# A minibinder for a HutD family protein

The target is a HutD family protein from Gammaproteobacteria.

Target sequence: MLSIISPDQFKQIPWKNGKGVTTELAINDGGTLTNFEWRLSIASVVSDGEFSDFRGYWRNLVLISGEGISLQHTFKGETNTDHLTQLLQLSNFDGGSKTQGKLISGDINDLNIMTKTGKYRAKVSTYTEQKSILIKPCDLCFVYSITDKLTVKSATEKTQKLPAKHLLKISSPRLNAIAISGAMMIVIHLFKN

Starting binder: NSEDEDDDFVMEIDIDTLSDKSMKKVLRKLLRKYEAGEFGDDEYPKKFRKLMKEEEEEQKKKQ

Here is the predicted structure of the unmutated complex.
């Protein structure tokens, strides 16, 4: 089933400190902020600092606006740094890492794909240039474009347009065959363990 | 990065060679054969490329 989720359907979740809002695009059925199997969200980073601890989760963090951020991850004594300086670059890391963020120039927004270790695995692919792609079989798939309108062709449904900043949810990818065309898009395959 | 590369879960395709009707015909054939068990997940990209090529050649014969 193909579902288009518009920005006015996303859930706005204020931070406890009152200084920001997390936009929740999607979460697994029955999931809560403290106990979910997978979750898609957008958040702003407005200052340098340490990211929240999400022990037990795996994170894919995608730069979707702003000039960039450097992420230094320390996990079990090992340190790795990712420099996200172009839109749709991503950092893939253990959520239990100590992660220090340093803004390049001004605020950024990121798309977060978090999966609970042992329950789901995520594969995130990004395309900055105009592309046509085939969605391969998986358990759940999402498609999001930050600035472009995508064309969605499928075996089972009429051709649709996905407006920028809308979320396409593909609930049963194995019961369809789907091609997506456009630019500046993020494709998220989820696999249940 | 993923801009110019196929990966295990996504496949780049050339949609400009086929009309919307022809592309949906290819997608329906792919799904029908996949559901019938003619190929597995690992062969999904290869089967799609074959069906695309067959449809492209059929459209050339109609010119």
């Amino acid at each position: 089933m193909l579902s288009i989720i518009s920005p006015d359907q996303f859930k706005q979740i204020p931070w406890k400190n009152g200084k920001g809002v997390t936009t929740e695009l999607a979460i697994n059925d029955g999931g809560t902020l403290t106990n979910f199997e997978w979750r898609l969200s957008i958040a702003s980073v407005v200052s340098d600092g340490e990211f929240s601890d999400f022990r037990g989760y795996w994170r894919n963090l995608v730069l979707i606006s702003g000039e960039g951020i450097s992420l230094q991850h320390t996990f079990k004594g090992e340190t790795n740094t990712d420099h996200l300086t172009q839109l749709l670059q991503l950092s893939n890391f253990d959520g239990g890492s100590k992660t220090q963020g340093k803004l390049i120039s001004g605020d950024i927004n990121d798309l977060n794909i978090m999966t609970k270790t042992g329950k789901y695995r995520a594969k995130v692919s990004t395309y900055t240039e105009q592309k046509s792609i085939l969605i391969k079989p998986c358990d759940l798939c999402f498609v999001y474009s930050i600035t472009d309108k995508l064309t969605v062709k499928s075996a089972t449904e009429k051709t649709q347009k996905l407006p920028a900043k809308h979320l396409l949810k593909i609930s049963s990818p194995r019961l369809n065959a789907i091609a997506i065309s456009g630019a500046m898009m993020i494709v998220i395959h989820l696999f249940k363990n | 990065n993923s801009e110019d590369e196929d990966d295990d879960f996504v496949m780049e395709i050339d949609i400009d060679t086929l009309s919307d009707k022809s592309m949906k015909k290819v997608l329906r054939k792919l799904l029908r054969k996949y559901e019938a068990g003619e190929f597995g997940d690992d062969e999904y990209p290869k089967k799609f490329r074959k069906l695309m090529k067959e449809e492209e050649e059929e459209q050339k014969k109609k010119q």

All structures and binding outcomes here are computed predictions, not measurements.

## The first and third helices

The first trial mutates the binder's aspartate 4 to asparagine and tyrosine 44 to lysine. The predicted verdict is greatly reduced binding. Position 4 makes no lasting contact either way. In helix 3, Tyr44 lies against the target's Leu134 and Pro137; lysine keeps the proline and hydrogen-bonds to the target's Ile135 backbone, but is probably a poor substitute for a ring on this nonpolar patch.

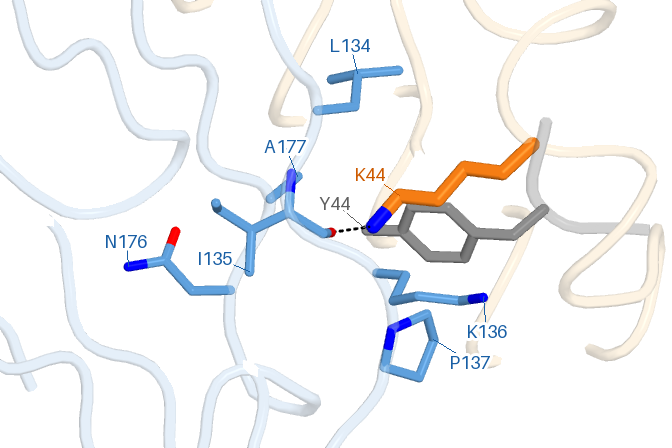
Tyrosine 44 to lysine near the target's Leu134, Ile135 and Pro137, with the old side chain gray, the new one orange and target residues blue. Here and below, any dashes link polar atoms that lie close in one sampled model; the text follows the consensus of the predictions, so the two can differ.

With serine 2 to aspartate and phenylalanine 9 to asparagine, both in helix 1, the variant is predicted to bind about as well as the parent. Neither residue at position 2 engages the target. Phe9 only grazes the target's Leu134 and Lys136, whereas asparagine meets its Lys123 and His189 and makes backbone hydrogen bonds to Lys136 and His189, for no net gain.

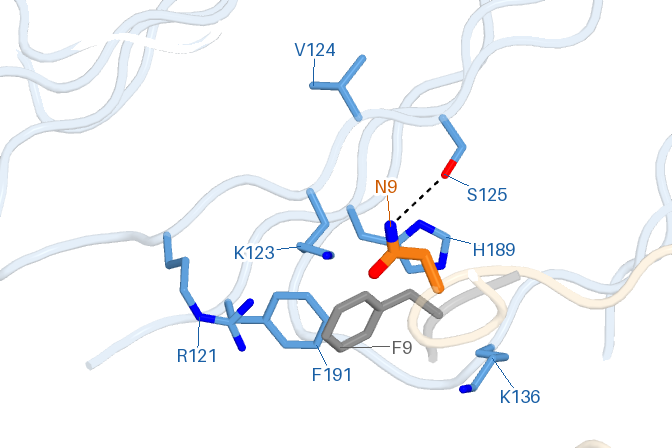
Phenylalanine 9 to asparagine, with the target's Lys123, Lys136 and His189.

Should aspartate 7 change to asparagine and isoleucine 13 to leucine, modelled recognition stays about the same. Neutralizing position 7 loosens its contact with the target's Lys123, apparently a dispensable one. In the loop after helix 1, leucine rests on the target's Ser132 just as isoleucine does.

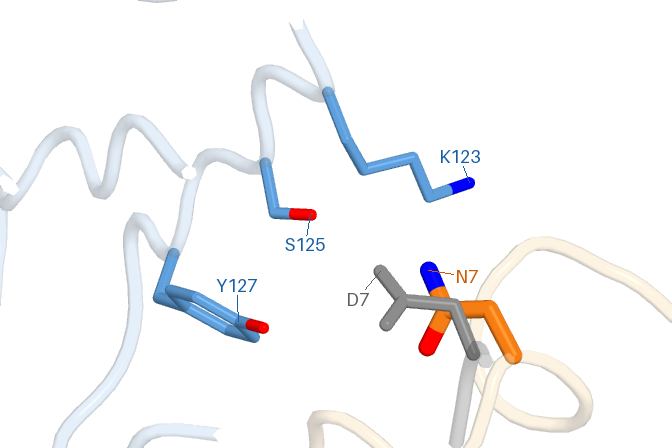
Aspartate 7 to asparagine, with the target's Lys123, Ser125 and Tyr127.

Changing phenylalanine 9 to tyrosine and tyrosine 34 to leucine gives a complex predicted to be far weaker than the parent's. Tyr9 gains contacts, including a hydrogen bond to the target's Arg121. In helix 2, however, Tyr34 covers the target's Pro137 and hydrogen-bonds to its Arg174, and the shorter leucine hardly reaches either. That loss is the likelier cause, though the mutations are not separated.

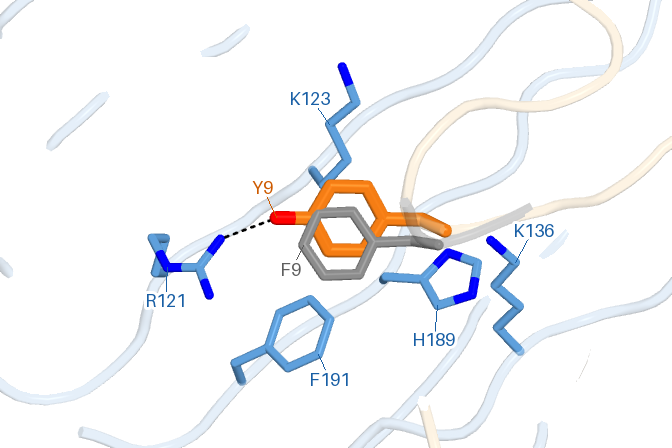
Phenylalanine 9 to tyrosine, with the target's Arg121, Lys123, His189 and Phe191.

## The central helix

For isoleucine 15 to leucine with aspartate 20 to glutamate, the computed verdict is reduced binding. Leu15, in the loop, sits more fully against the target's Ser132. In helix 2, the longer glutamate trades Asp20's salt bridge with the target's Lys153 for a hydrogen bond to its Thr159, plausibly a poor exchange.

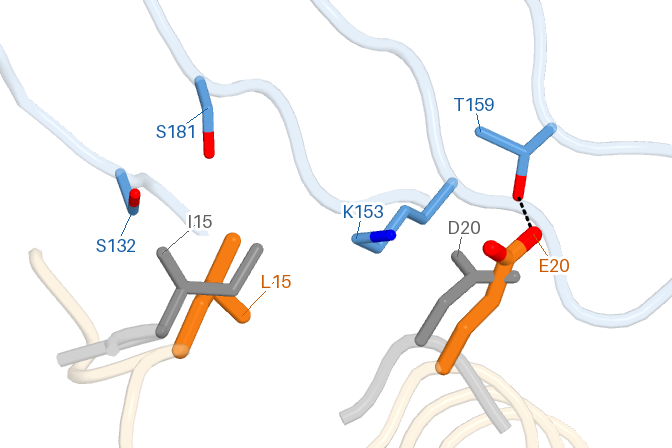
Isoleucine 15 to leucine and aspartate 20 to glutamate, with the target's Ser132, Lys153 and Thr159.

The variant carrying glutamate 3 to lysine and leucine 31 to phenylalanine is expected to bind worse. Position 3 stays clear of the target. Phenylalanine keeps Leu31's contacts with the target's Ala155, Leu175 and Asn176 and adds Thr156, so the contacts do not explain the decline. The rigid ring may simply fit less comfortably.

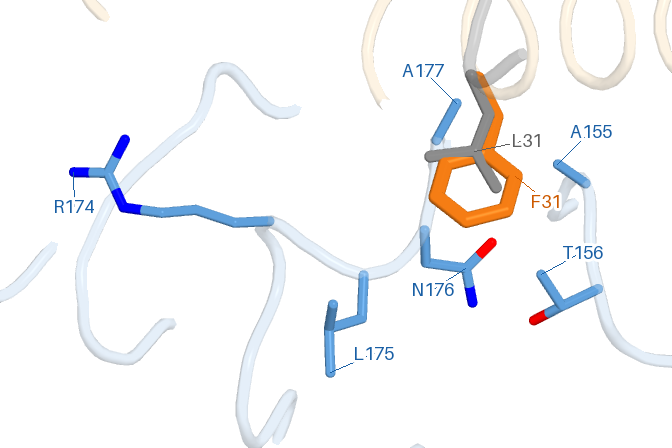
Leucine 31 to phenylalanine, with the target's Ala155, Thr156, Leu175 and Asn176.

Should leucine 27 become tyrosine and leucine 31 become phenylalanine, predicted recognition deteriorates sharply. The variant cannot be placed reliably, so its contacts are unknown. In the parent, Leu27 nestles against the target's Lys153, Ser154, Ala155 and Ala177, a helical turn from Leu31. Two rings here may be too bulky for the helix to seat.

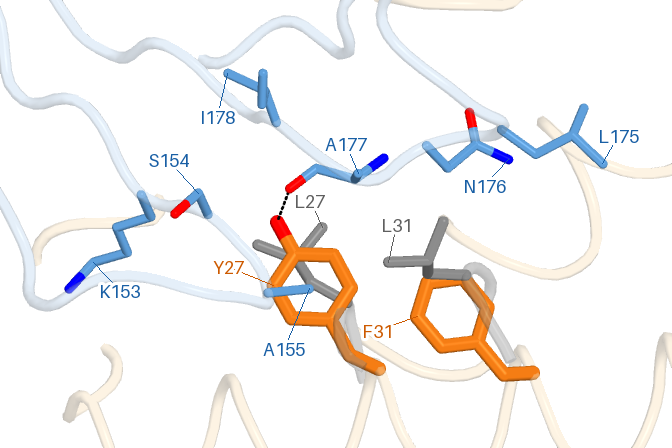
Leucine 27 to tyrosine and leucine 31 to phenylalanine, with the target's Lys153, Ala155, Leu175 and Ala177.

With serine 2 to aspartate and leucine 31 to glycine, the modelled complex is much weaker than the parent's. Asp2 again touches nothing steadily. Glycine gives up the leucine's packing, only brushing the target's Arg174 and Ala177, and it also tends to destabilize helices. Since Asp2 was tolerated earlier, glycine is the probable cause: position 31 seems to want a medium-sized nonpolar side chain.

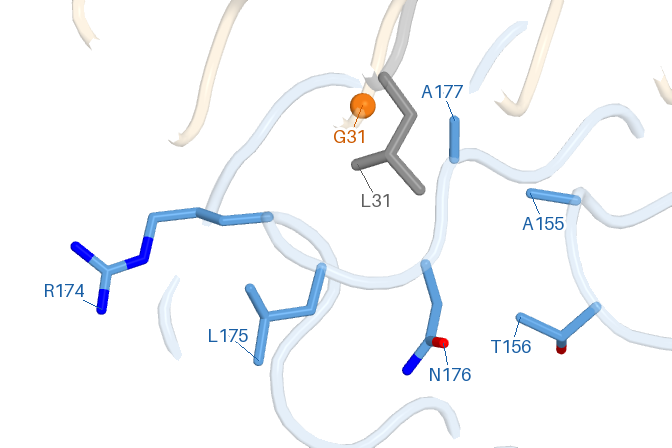
Leucine 31 to glycine, with the target's Ala155, Arg174, Leu175 and Ala177.

## The loop and the second and third helices

The predicted verdict on methionine 11 to leucine with glutamate 35 to glutamine is improved binding, and this variant becomes the parent. Met11 only skims the target's Ser132 and Ile133; leucine settles against both and pairs its backbone with Ser132, while the binder's Phe9 pairs with the target's Leu134, much as a strand extends a sheet. In helix 2, Glu35 scarcely meets the target's Leu175, but glutamine, whose amide can donate hydrogen bonds, bonds to the target's Arg174 backbone. Either mutation could account for the gain.

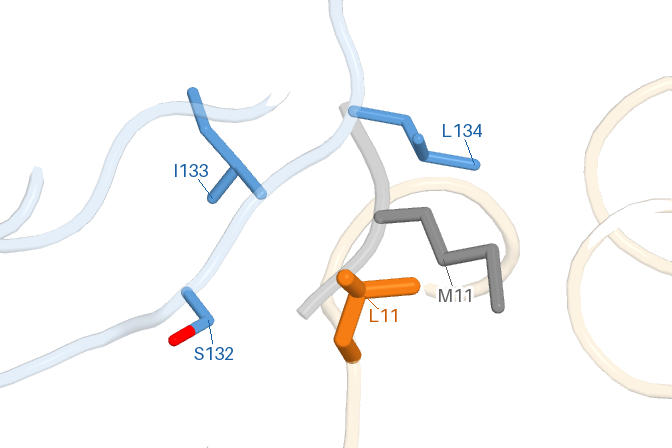
Methionine 11 to leucine beside the target's Ser132, Ile133 and Leu134, with the old binder superposed on the new pose.

The variant with methionine 23 to glutamine and tyrosine 44 to asparagine is predicted to bind far worse. Gln23 keeps methionine's contact with the target's Lys153 and adds a hydrogen bond to it. Asn44 loses the tyrosine's hold on the target's Leu134 and Pro137, and the binder shifts. As in the first trial, losing this ring is a reasonable suspect, though not an isolated one.

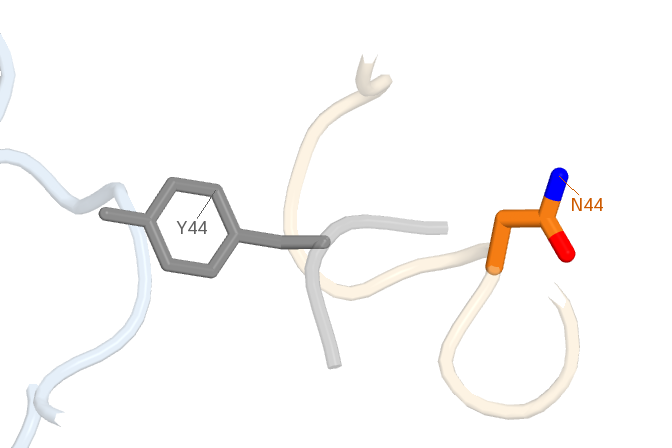
Tyrosine 44 to asparagine, with the old binder superposed on the new pose and no target residue near enough to draw.

Should lysine 24 change to tryptophan and leucine 31 to phenylalanine, expected recognition falls steeply. No dependable placement emerges. Lys24 donates a hydrogen bond to the target's Glu157 backbone, which a bulky indole may be unable to reproduce, and Phe31 has already accompanied poorer predictions.

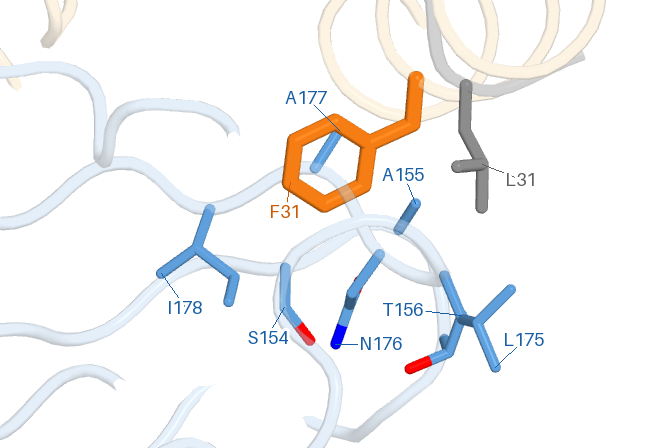
Leucine 31 to phenylalanine near the target's Ala155, Leu175 and Asn176, with the variant superposed on the parent's pose.

Combining methionine 23 to valine with lysine 24 to arginine gives a complex predicted to be tighter, and this becomes the parent. Valine preserves the contact with the target's Lys153. Where lysine bonds to the target's Glu157 backbone, arginine's branched guanidinium reaches that of Ser154 too, and the binder's Asp14 gains a hydrogen bond to the target's Ser181. The arginine bridge is an attractive explanation, but valine may contribute.

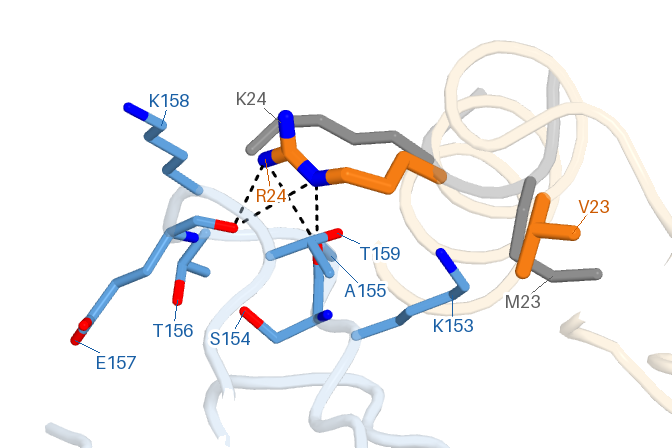
Methionine 23 to valine and lysine 24 to arginine, with the target's Lys153, Ser154 and Glu157.

## The edges of the interface

For leucine 11 back to methionine with aspartate 16 to serine, the computed verdict is essentially unchanged binding. Methionine moves the backbone pairing from the target's Ser132 to its Leu134 and reaches its Tyr127, Val187 and His189. Serine drops Asp16's hydrogen bond to the target's Ser181. The loop seems able to lie in more than one register, so Leu11 may not be essential.

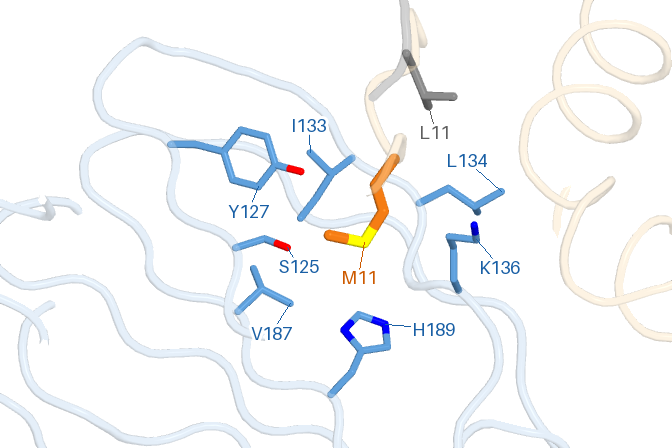
Leucine 11 to methionine near the target's Tyr127, Leu134 and His189, with the old binder superposed on the new pose.

The variant with arginine 28 to alanine and proline 45 to phenylalanine binds about equally, by prediction. Alanine gives up most of Arg28's contact with the target's Ala155, and phenylalanine, like proline, only skirts the target's Leu134. Both helical positions look peripheral.

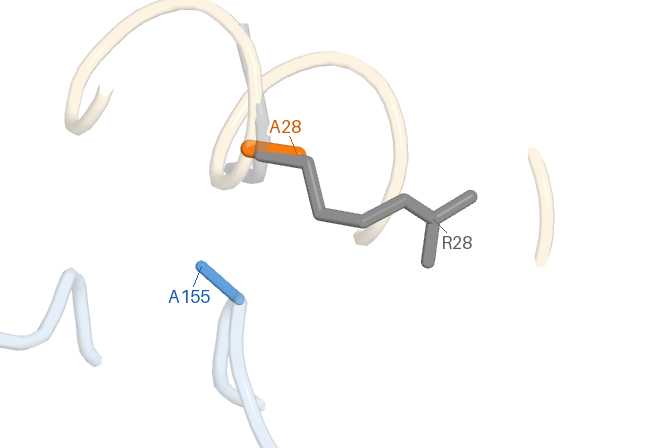
Arginine 28 to alanine, with the target's Ala155.

Should glutamate 5 become leucine and aspartate 14 become asparagine, modelled recognition remains much the same. Leucine forfeits Glu5's salt bridge with the target's Lys136 at no evident cost. Asparagine keeps Asp14's hydrogen bond to the target's Ser181, which needs no charge.

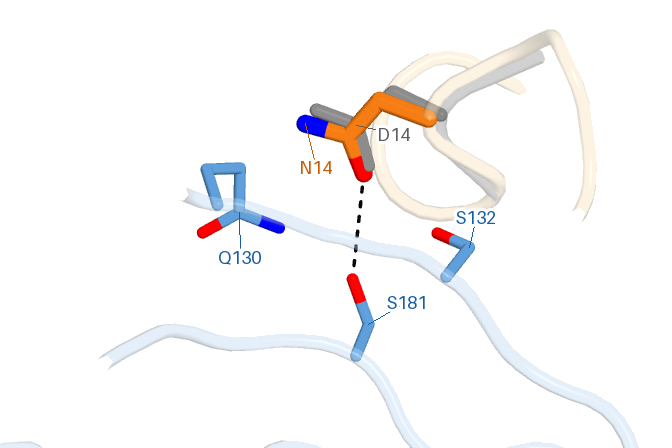
Aspartate 14 to asparagine, with the target's Gln130, Ser132 and Ser181.

## The whole interface

The best design carries methionine 11 to leucine, methionine 23 to valine, lysine 24 to arginine and glutamate 35 to glutamine. It is confidently placed and predicted to bind far better than the starting binder.

Final binder: NSEDEDDDFVLEIDIDTLSDKSVRKVLRKLLRKYQAGEFGDDEYPKKFRKLMKEEEEEQKKKQ

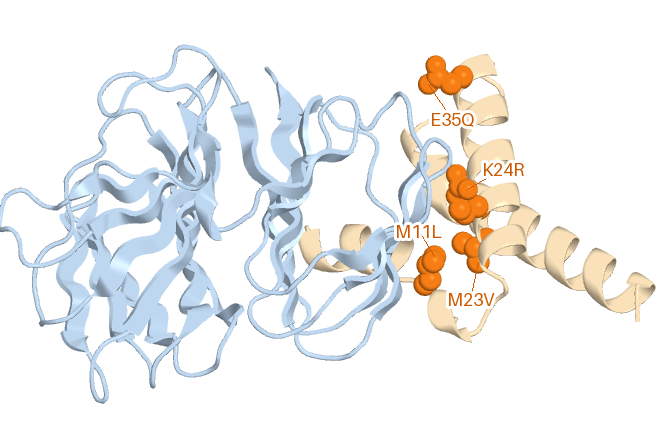
The final complex, with the target pale blue, the binder pale orange and side chains that differ from the start as orange spheres.

The predictions favor a central helix with leucines at 27 and 31, lying over the target's Ala155 and its neighbors. Around them, they favor hydrogen-bond donors facing target backbone: Arg24 toward Ser154 and Glu157, and Gln35 toward Arg174. The binder's Asp20 and a nonpolar residue at 23 suit the target's Lys153, while tyrosines at 34 and 44 cover its Pro137. Binder residues 9 to 11 pair with the target's strand around Ser132 and Leu134, with some freedom of register, and helix 1 appears fairly forgiving.

Bearing in mind that the mutations came in pairs, the predictions argue against aromatic bulk at 24, 27 or 31, glycine at 31, glutamate at 20, and replacing either tyrosine with a nonaromatic side chain.